The target is Immunity protein 50 from Lachnospiraceae, and the binder is a small helical protein whose changes are followed here one trial at a time.

Target sequence: MLADINKKIIETDYCDKEVLGFVSDFFGDEITIFIDIDGEKCWKISFLMCSHVQYDTDAAWGWRKKVSLVRNMNKQQLGYYCQEISVMENTEAEGFYDVHFDLSIITGYLTCKDIVFEQVSSRQINKFWEMN

Starting binder sequence: GKLKSPEDKKKFDAVLGEAHRIQHRLKHMAKSGDPESAAAFKELNAHMAKHFSNMDPKTYDVMIAAFKELMALVDKYAPLAEAGKQKAKAKLRQ

Structure prediction before any mutation:
Amino acid sequence: MLADINKKIIETDYCDKEVLGFVSDFFGDEITIFIDIDGEKCWKISFLMCSHVQYDTDAAWGWRKKVSLVRNMNKQQLGYYCQEISVMENTEAEGFYDVHFDLSIITGYLTCKDIVFEQVSSRQINKFWEMN
Amino acid sequence: GKLKSPEDKKKFDAVLGEAHRIQHRLKHMAKSGDPESAAAFKELNAHMAKHFSNMDPKTYDVMIAAFKELMALVDKYAPLAEAGKQKAKAKLRQ
Repeated sequence: MLADINKKIIETDYCDKEVLGFVSDFFGDEITIFIDIDGEKCWKISFLMCSHVQYDTDAAWGWRKKVSLVRNMNKQQLGYYCQEISVMENTEAEGFYDVHFDLSIITGYLTCKDIVFEQVSSRQINKFWEMN
Repeated sequence: GKLKSPEDKKKFDAVLGEAHRIQHRLKHMAKSGDPESAAAFKELNAHMAKHFSNMDPKTYDVMIAAFKELMALVDKYAPLAEAGKQKAKAKLRQ
């Protein structure tokens, strides 16, 4: 139910929290966003049974103008922060949710059937910037 | 190198991280129609693009001056970004 989802979104306290991951699996059927809590744990937010997914990203964002591969950036160069996650019921597909997300450099929309919130250990996230 | 000690590098990284966080908050506020935030974002982004993009080698003195100016811009705009963050949190809790 939307009310339960909104309660969970509030519980994440996501404003200006670091985004640790943005993953698309199963041909886009599942989208997962990882949002830091305290360096040890993070929220894993899974958007399931997606019927629409659209987002923009920008490797050349802002002062990155001469373009570096994100995979080669250090943590301070990344700049992915959660600014908005909002959910509403879809007016055309009963039982589906429309989601708007603003993860700073990544922004977009998706439509999905279910949204699952889990707290997981941040150690489970492959933090590529720690491997450089 | 441009920075001589591990402590200086850590301080620079912290300031750069804070500048990034503030920049994105200001950009988000600008998208919502706040002209003060739009101007702040533009100034901070221009400074970062001029001095901290991967463009040209810089002397130590130029890098130190750019870093000090970045710290000043962060100090100048952190209160505006913090106010925007608190408004966003309050709206979320409604």

Every structure and outcome below was computed rather than measured, so real binding could differ from what the model predicts.

The first trial made the changes L16A/K85G, and the modelled interface deteriorated. On the binder's helix 1, L16 had rested against the target's W63; the smaller A16 touched Q76 instead. On helix 3, K85 had lain along the target's D16, and G85 kept only slight contact there. Nearby, the binder's R21 lost its salt bridge with D16, H20 lost W61 and H24 lost I105. A likely reason is that both replacements left too little side chain to fill the space. The starting design remained the working design.

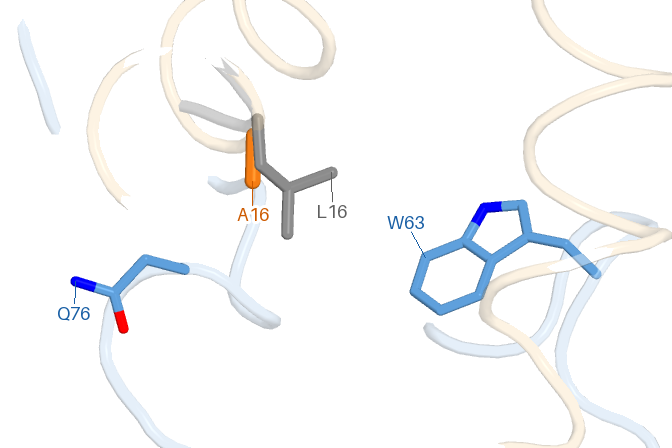
L16A in close-up, with the old side chain in gray, the new one in orange and the target's W63 and Q76 in blue. Each close-up shows one of several predicted models, with close polar atoms joined by dashes; the discussion ignores those that don't recur across predictions.

Next came L16V/R25A, both on helix 1. Predicted affinity decreased by a large margin. In the working design, L16 sat against the target's W63, while R25 lay against D16 and formed a salt bridge with it. With both changes in place, the model no longer settled on a reliable arrangement, so there were no new contacts to compare. Alanine carries no charge, so the loss of the pairing with D16 may have contributed, but the trial cannot separate R25A from L16V. The working design was kept.

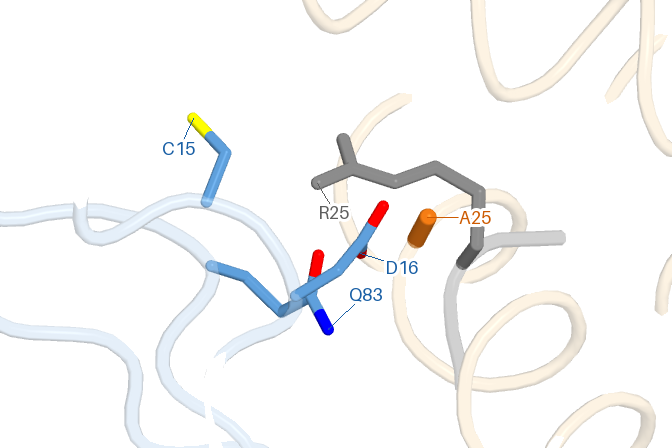
R25A in close-up, with the target's C15, D16 and Q83.

The third trial combined Q23M on helix 1 with N45D on helix 2, and the pair was predicted to be beneficial, a plain improvement. The contacts do not explain why. Q23 had rested against the target's W61, whereas M23 made only light contact with it. N45 had grazed G62 and W63, and D45 held no lasting contact with the target. The binder's L16 even lost its place against W63. The gain belongs to the pair, since neither change was tried alone. Both were carried forward into the working design.

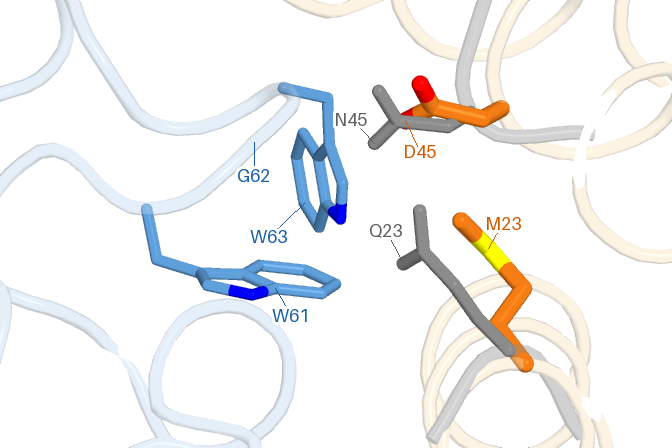
Q23M and N45D in close-up, with the target's W61, G62 and W63.

D13E/L92F followed, and this version was expected to be a much weaker binder. The binder's D13, on helix 1, had touched the target's Q76; L92, on helix 3, had nestled against I10 and Y14. The model could not place the altered binder dependably, so the new side chains' contacts are unknown. D13E keeps the negative charge and adds length, while L92F swaps a compact greasy side chain for a bulky aromatic ring. Crowding at position 92 is one possible cause, though D13E could also have contributed. Neither change was kept.

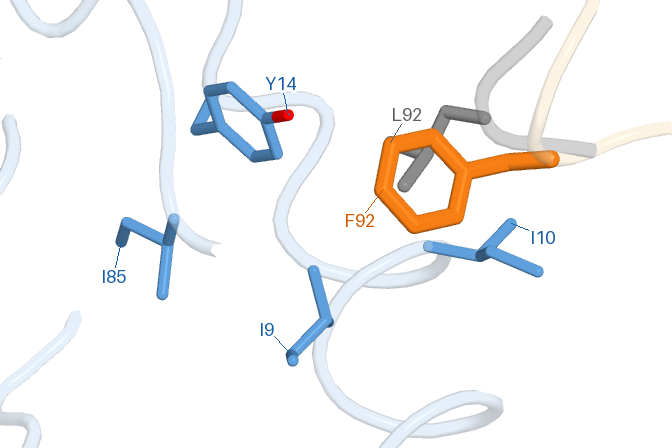
L92F in close-up, with the target's I9, I10, Y14 and I85.

With R21F/K85H, the prediction was neutral: the new version scored about level with the working design. On helix 1, F21 touched the same target residues as R21 had, D16 and Y81. On helix 3, H85 stayed against D16 and added a hydrogen bond to it. The binder's A88 and L92 gained contact with the target's C15, and L92 also reached the target's D13, while H20 let go of W61 and R25 of D16. These gains and losses may have roughly cancelled. The working design was unchanged.

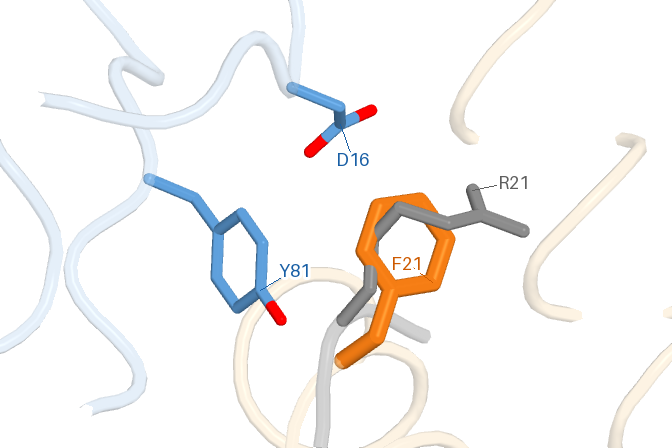
R21F in close-up, with the target's D16 and Y81.

The changes H28R/K85L were tried next, and the modelled interface improved clearly. On helix 1, H28 had rested against the target's Q83. R28 kept that contact, added E84, and formed salt bridges with both E84 and D102. On helix 3, L85 stayed beside D16 and also met C15. The binder's G17 gained a backbone hydrogen bond to Y81, although H24 lost its contact with that residue. Arginine's positive charge suits two acidic neighbors, which may account for part of the gain; how much L85 added is unresolved. Both changes joined the working design.

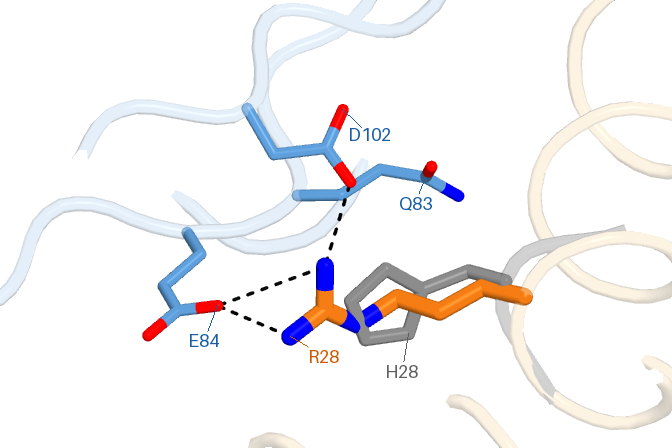
H28R in close-up, with the target's Q83, E84 and D102.

H24W/L92M left predicted affinity about where it was. On helix 1, W24 reproduced the contacts of H24: it lay against the target's W61, S104 and I105, its side chain bonded to the backbone of G79, and its own backbone bonded to Q83. On helix 3, L92 had sat against I10 and Y14; M92 kept Y14, lost I10, and met the target's D13 and C15. The binder's R28 lost its contact with Q83. Methionine is also greasy and similar in size to leucine, which may be why the swap was tolerated. The working design stood.

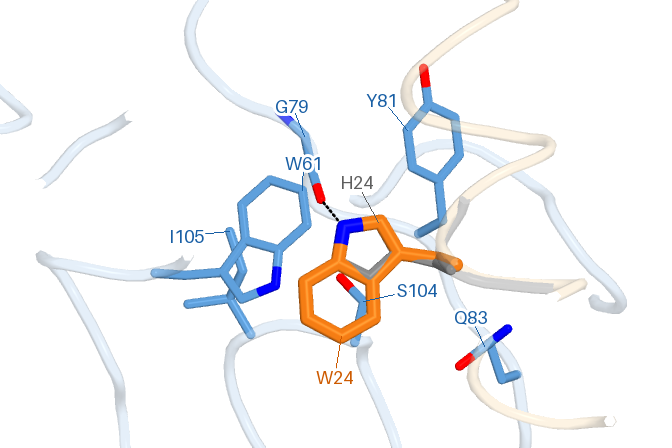
H24W in close-up, with the target's W61, G79, Y81, Q83, S104 and I105.

A different change at the same helix 1 position came with H24N/R93L, which scored below the working design in the model. N24 kept the side-chain hydrogen bond to the backbone of the target's G79 and the backbone hydrogen bond to Q83, and it gained one to S104. It lost W61 and I105, however, and touched W63 instead. At position 93, on helix 3, arginine and leucine alike only grazed I10. Elsewhere the binder's D45 gained a salt bridge with K65, but H20 lost W61 and G79, and F52 lost W63. Asparagine is smaller than histidine and has no ring, so it may cover this surface less well. The changes were set aside.

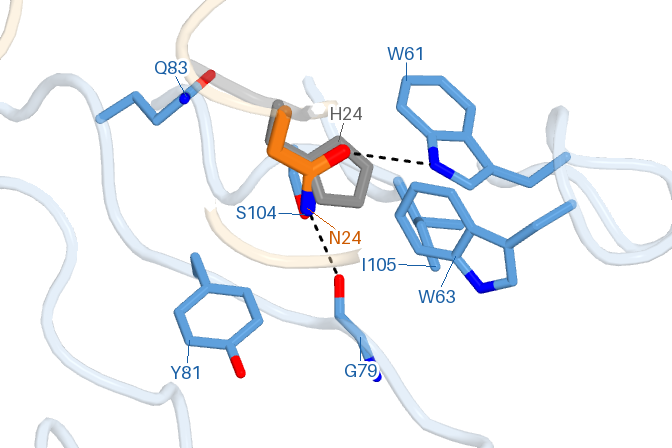
H24N in close-up, with the target's W61, W63, G79, Y81, Q83, S104 and I105.

Then S53Q/L92I was tested and predicted to be deleterious. In the loop after helix 2, Q53 kept the contact that S53 made with the target's W63 and added K65. On helix 3, I92 held on to Y14 but lost I10. Isoleucine is as greasy as leucine but differently branched, so shape may matter at position 92. That remains tentative, because S53Q was changed at the same time. The working design carried on without either change.

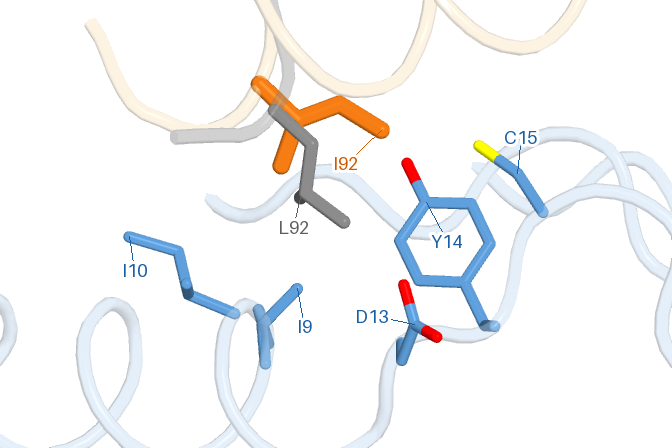
L92I in close-up, with the target's I9, I10, D13, Y14 and C15.

M48Y/F52Y brought no real shift in predicted affinity. M48, on helix 2, and F52, in the loop that follows, had both rested against the target's W63. Each tyrosine made only slight contact with W63, and Y52 also brushed K66. The binder's H20 lost G79, H24 lost I105 and S53 lost W63. So many weakened contacts might suggest a poorer result, and the contacts do not show what made up for them. The working design stayed as it was.

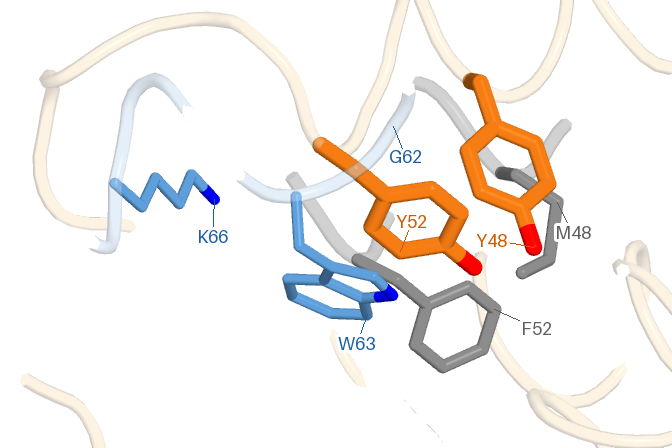
M48Y and F52Y in close-up, with the target's G62, W63 and K66.

In the trial of R25Y/M55L, the result was expected to be a far weaker binder. R25, on helix 1, had been in contact with the target's D16 and joined to it by a salt bridge; M55, in the loop after helix 2, had only skimmed V67 and Q77. The model again failed to find a dependable arrangement. Tyrosine has no positive charge to pair with D16, a plausible cause given how little M55 touched, though M55L was not tested separately. The working design was retained.

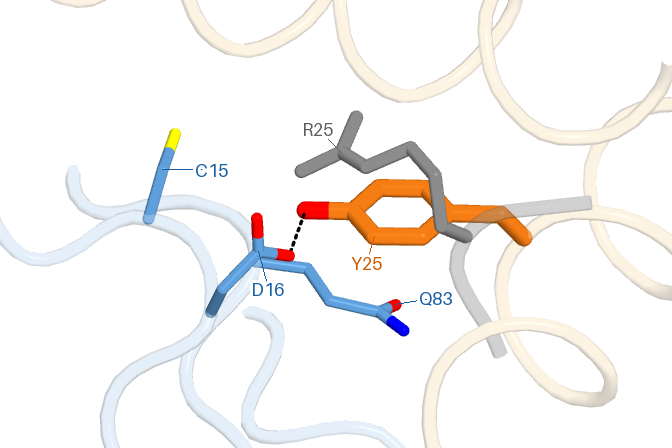
R25Y in close-up, with the target's C15, D16 and Q83.

R21E/K89F produced another large predicted drop in affinity. On helix 1, R21 had touched the target's D16 and Y81 and formed a salt bridge with D16. On helix 3, K89 had paired with the target's D13 and rested against C15. No reliable placement emerged for the changed binder. E21 would put a negative charge in a region where the target is already acidic, so repulsion is a reasonable suspicion, but K89F also removed a positive charge. Neither change was adopted.

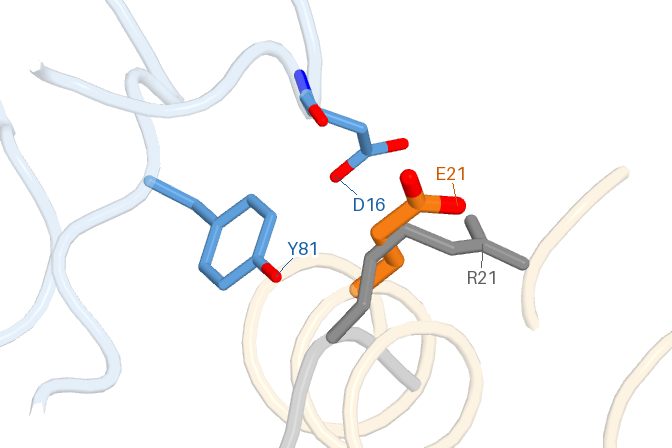
R21E in close-up, with the target's D16 and Y81.

For A49E/K89N the model gave a neutral verdict. On helix 2, A49 had only brushed the target's W63, whereas E49 reached K65 and formed a salt bridge with it. On helix 3, N89 kept contact with C15 but lost K89's salt bridge with the target's D13. The binder's own D13 gained a hydrogen bond to Q76. One charge pair gained and another lost may have balanced out. The working design did not change.

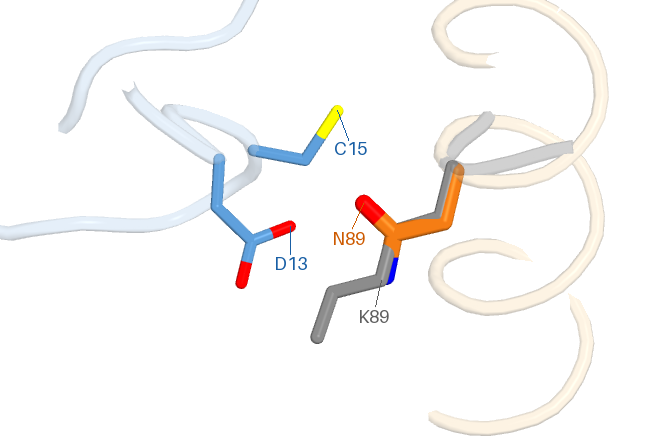
K89N in close-up, with the target's D13 and C15.

K27I/K31E, both on helix 1, came next, and predicted affinity increased plainly. The changed residues themselves offer little explanation: K27 had only grazed the target's W61, I27 held no lasting contact, and position 31 had none before or after. Around them, the binder's M23 settled against W61 and W63, and H24 regained Y81, while H20 lost W61 and R28 lost its salt bridge with E84. The firmer hold of M23 may have helped, but how the changes led to it is unclear. Both became part of the working design.

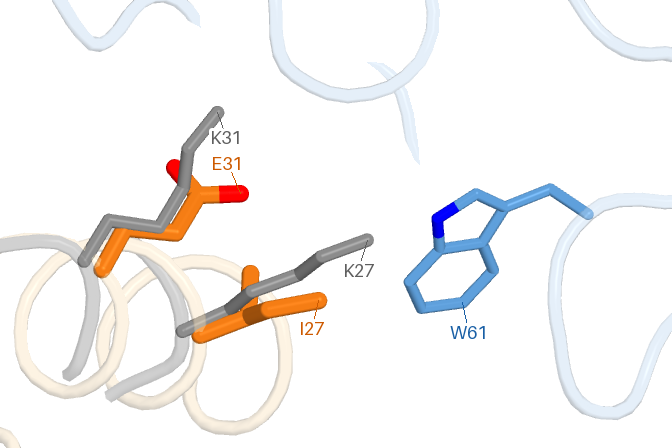
K27I and K31E in close-up, with the target's W61.

R25F/L92A caused predicted affinity to fall sharply. On helix 1, F25 still lay against the target's D16 but could not keep the salt bridge. On helix 3, L92 had been in contact with I9, I10, Y14 and the target's D13 and C15; A92 kept only Y14. The binder's R28 also lost its hydrogen bonds to Q83 and to the backbone of S104. Lost charge pairing and lost greasy surface probably both counted, in unknown shares. The working design was left alone.

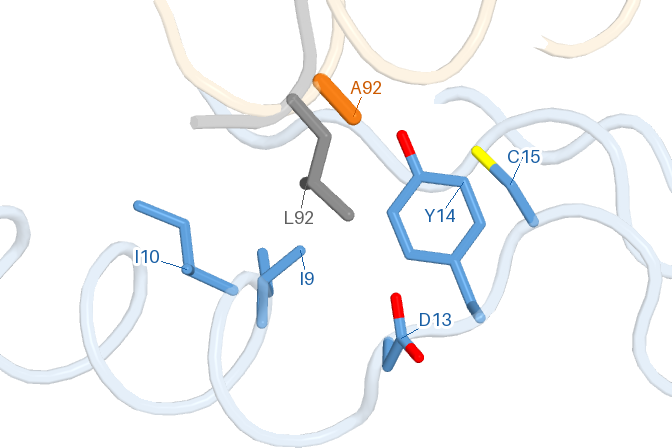
L92A in close-up, with the target's I9, I10, D13, Y14 and C15.

With R28Y/D45I, the binder was expected to be weaker than the working design. On helix 1, Y28 still touched Q83 and D102 and gained a hydrogen bond to E84, but it lost R28's salt bridge with D102 and its hydrogen bonds to Q83 and the backbone of S104. On helix 2, I45 rested against W61, G62 and W63 but gave up D45's hydrogen bond to the backbone of W63. The binder's R93 gained a salt bridge with the target's D13. Extra greasy contact apparently did not make up for the lost polar and charged ones. Both changes were dropped.

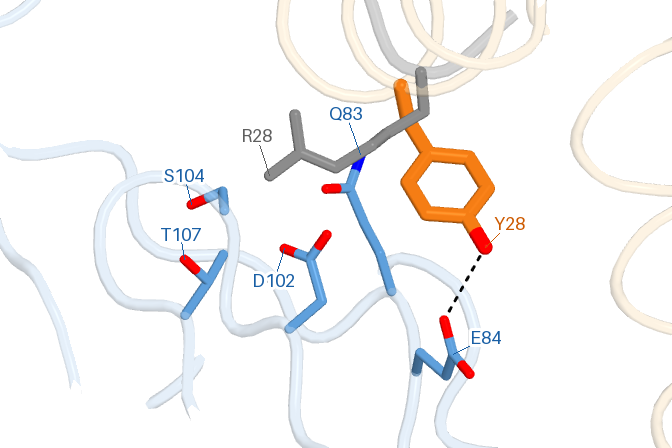
R28Y in close-up, with the target's Q83, E84, D102, S104 and T107.

The best design overall was therefore the one carrying Q23M, N45D, H28R, K85L, K27I and K31E, and it was predicted to be a far stronger binder than the starting design.

Final binder sequence: GKLKSPEDKKKFDAVLGEAHRIMHRLIRMAESGDPESAAAFKELDAHMAKHFSNMDPKTYDVMIAAFKELMALVDKYAPLAEAGLQKAKAKLRQ

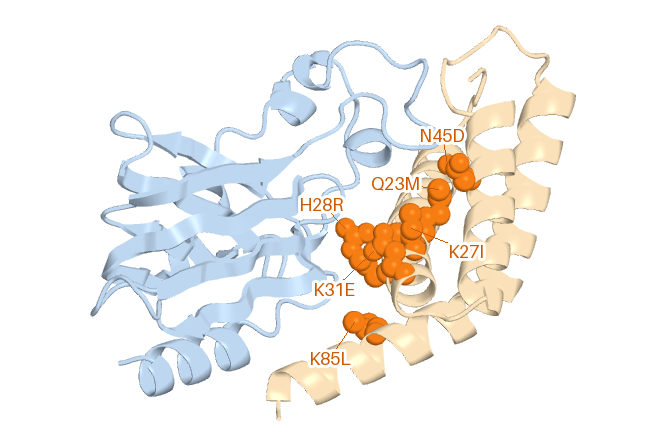
The whole final complex, with the target in pale blue, the binder in pale orange and the side chains that differ from the start as orange spheres.

For this target, the predictions favor positive charge on the binder's helix 1 facing the target's acidic residues. R25, paired with D16, is the clearest case: alanine, tyrosine and phenylalanine there all came with large predicted losses, though always beside a second change. Arginine also looks right at position 28, near D102. Position 21 seems more forgiving, since phenylalanine was tolerated, but glutamate is best avoided.

On helix 3, position 92 favors a flexible, greasy side chain of leucine's size. Methionine held level, while isoleucine, alanine and phenylalanine all came with losses, again in combination. Leucine at position 85 appeared in a winning pair and glycine in a losing one. K89 may matter less for its charge, as asparagine was tolerated there.

Around the target's W61 and W63, the predictions favor M23, D45 and a ring at position 24, where histidine and tryptophan fared alike and asparagine did not. L16 is worth keeping, since both smaller replacements came with losses. K27I/K31E is best treated as a helpful pair whose benefit the contacts do not explain. Above all, avoid giving up a charge pair or trimming a greasy side chain in the hope that new contacts nearby will compensate.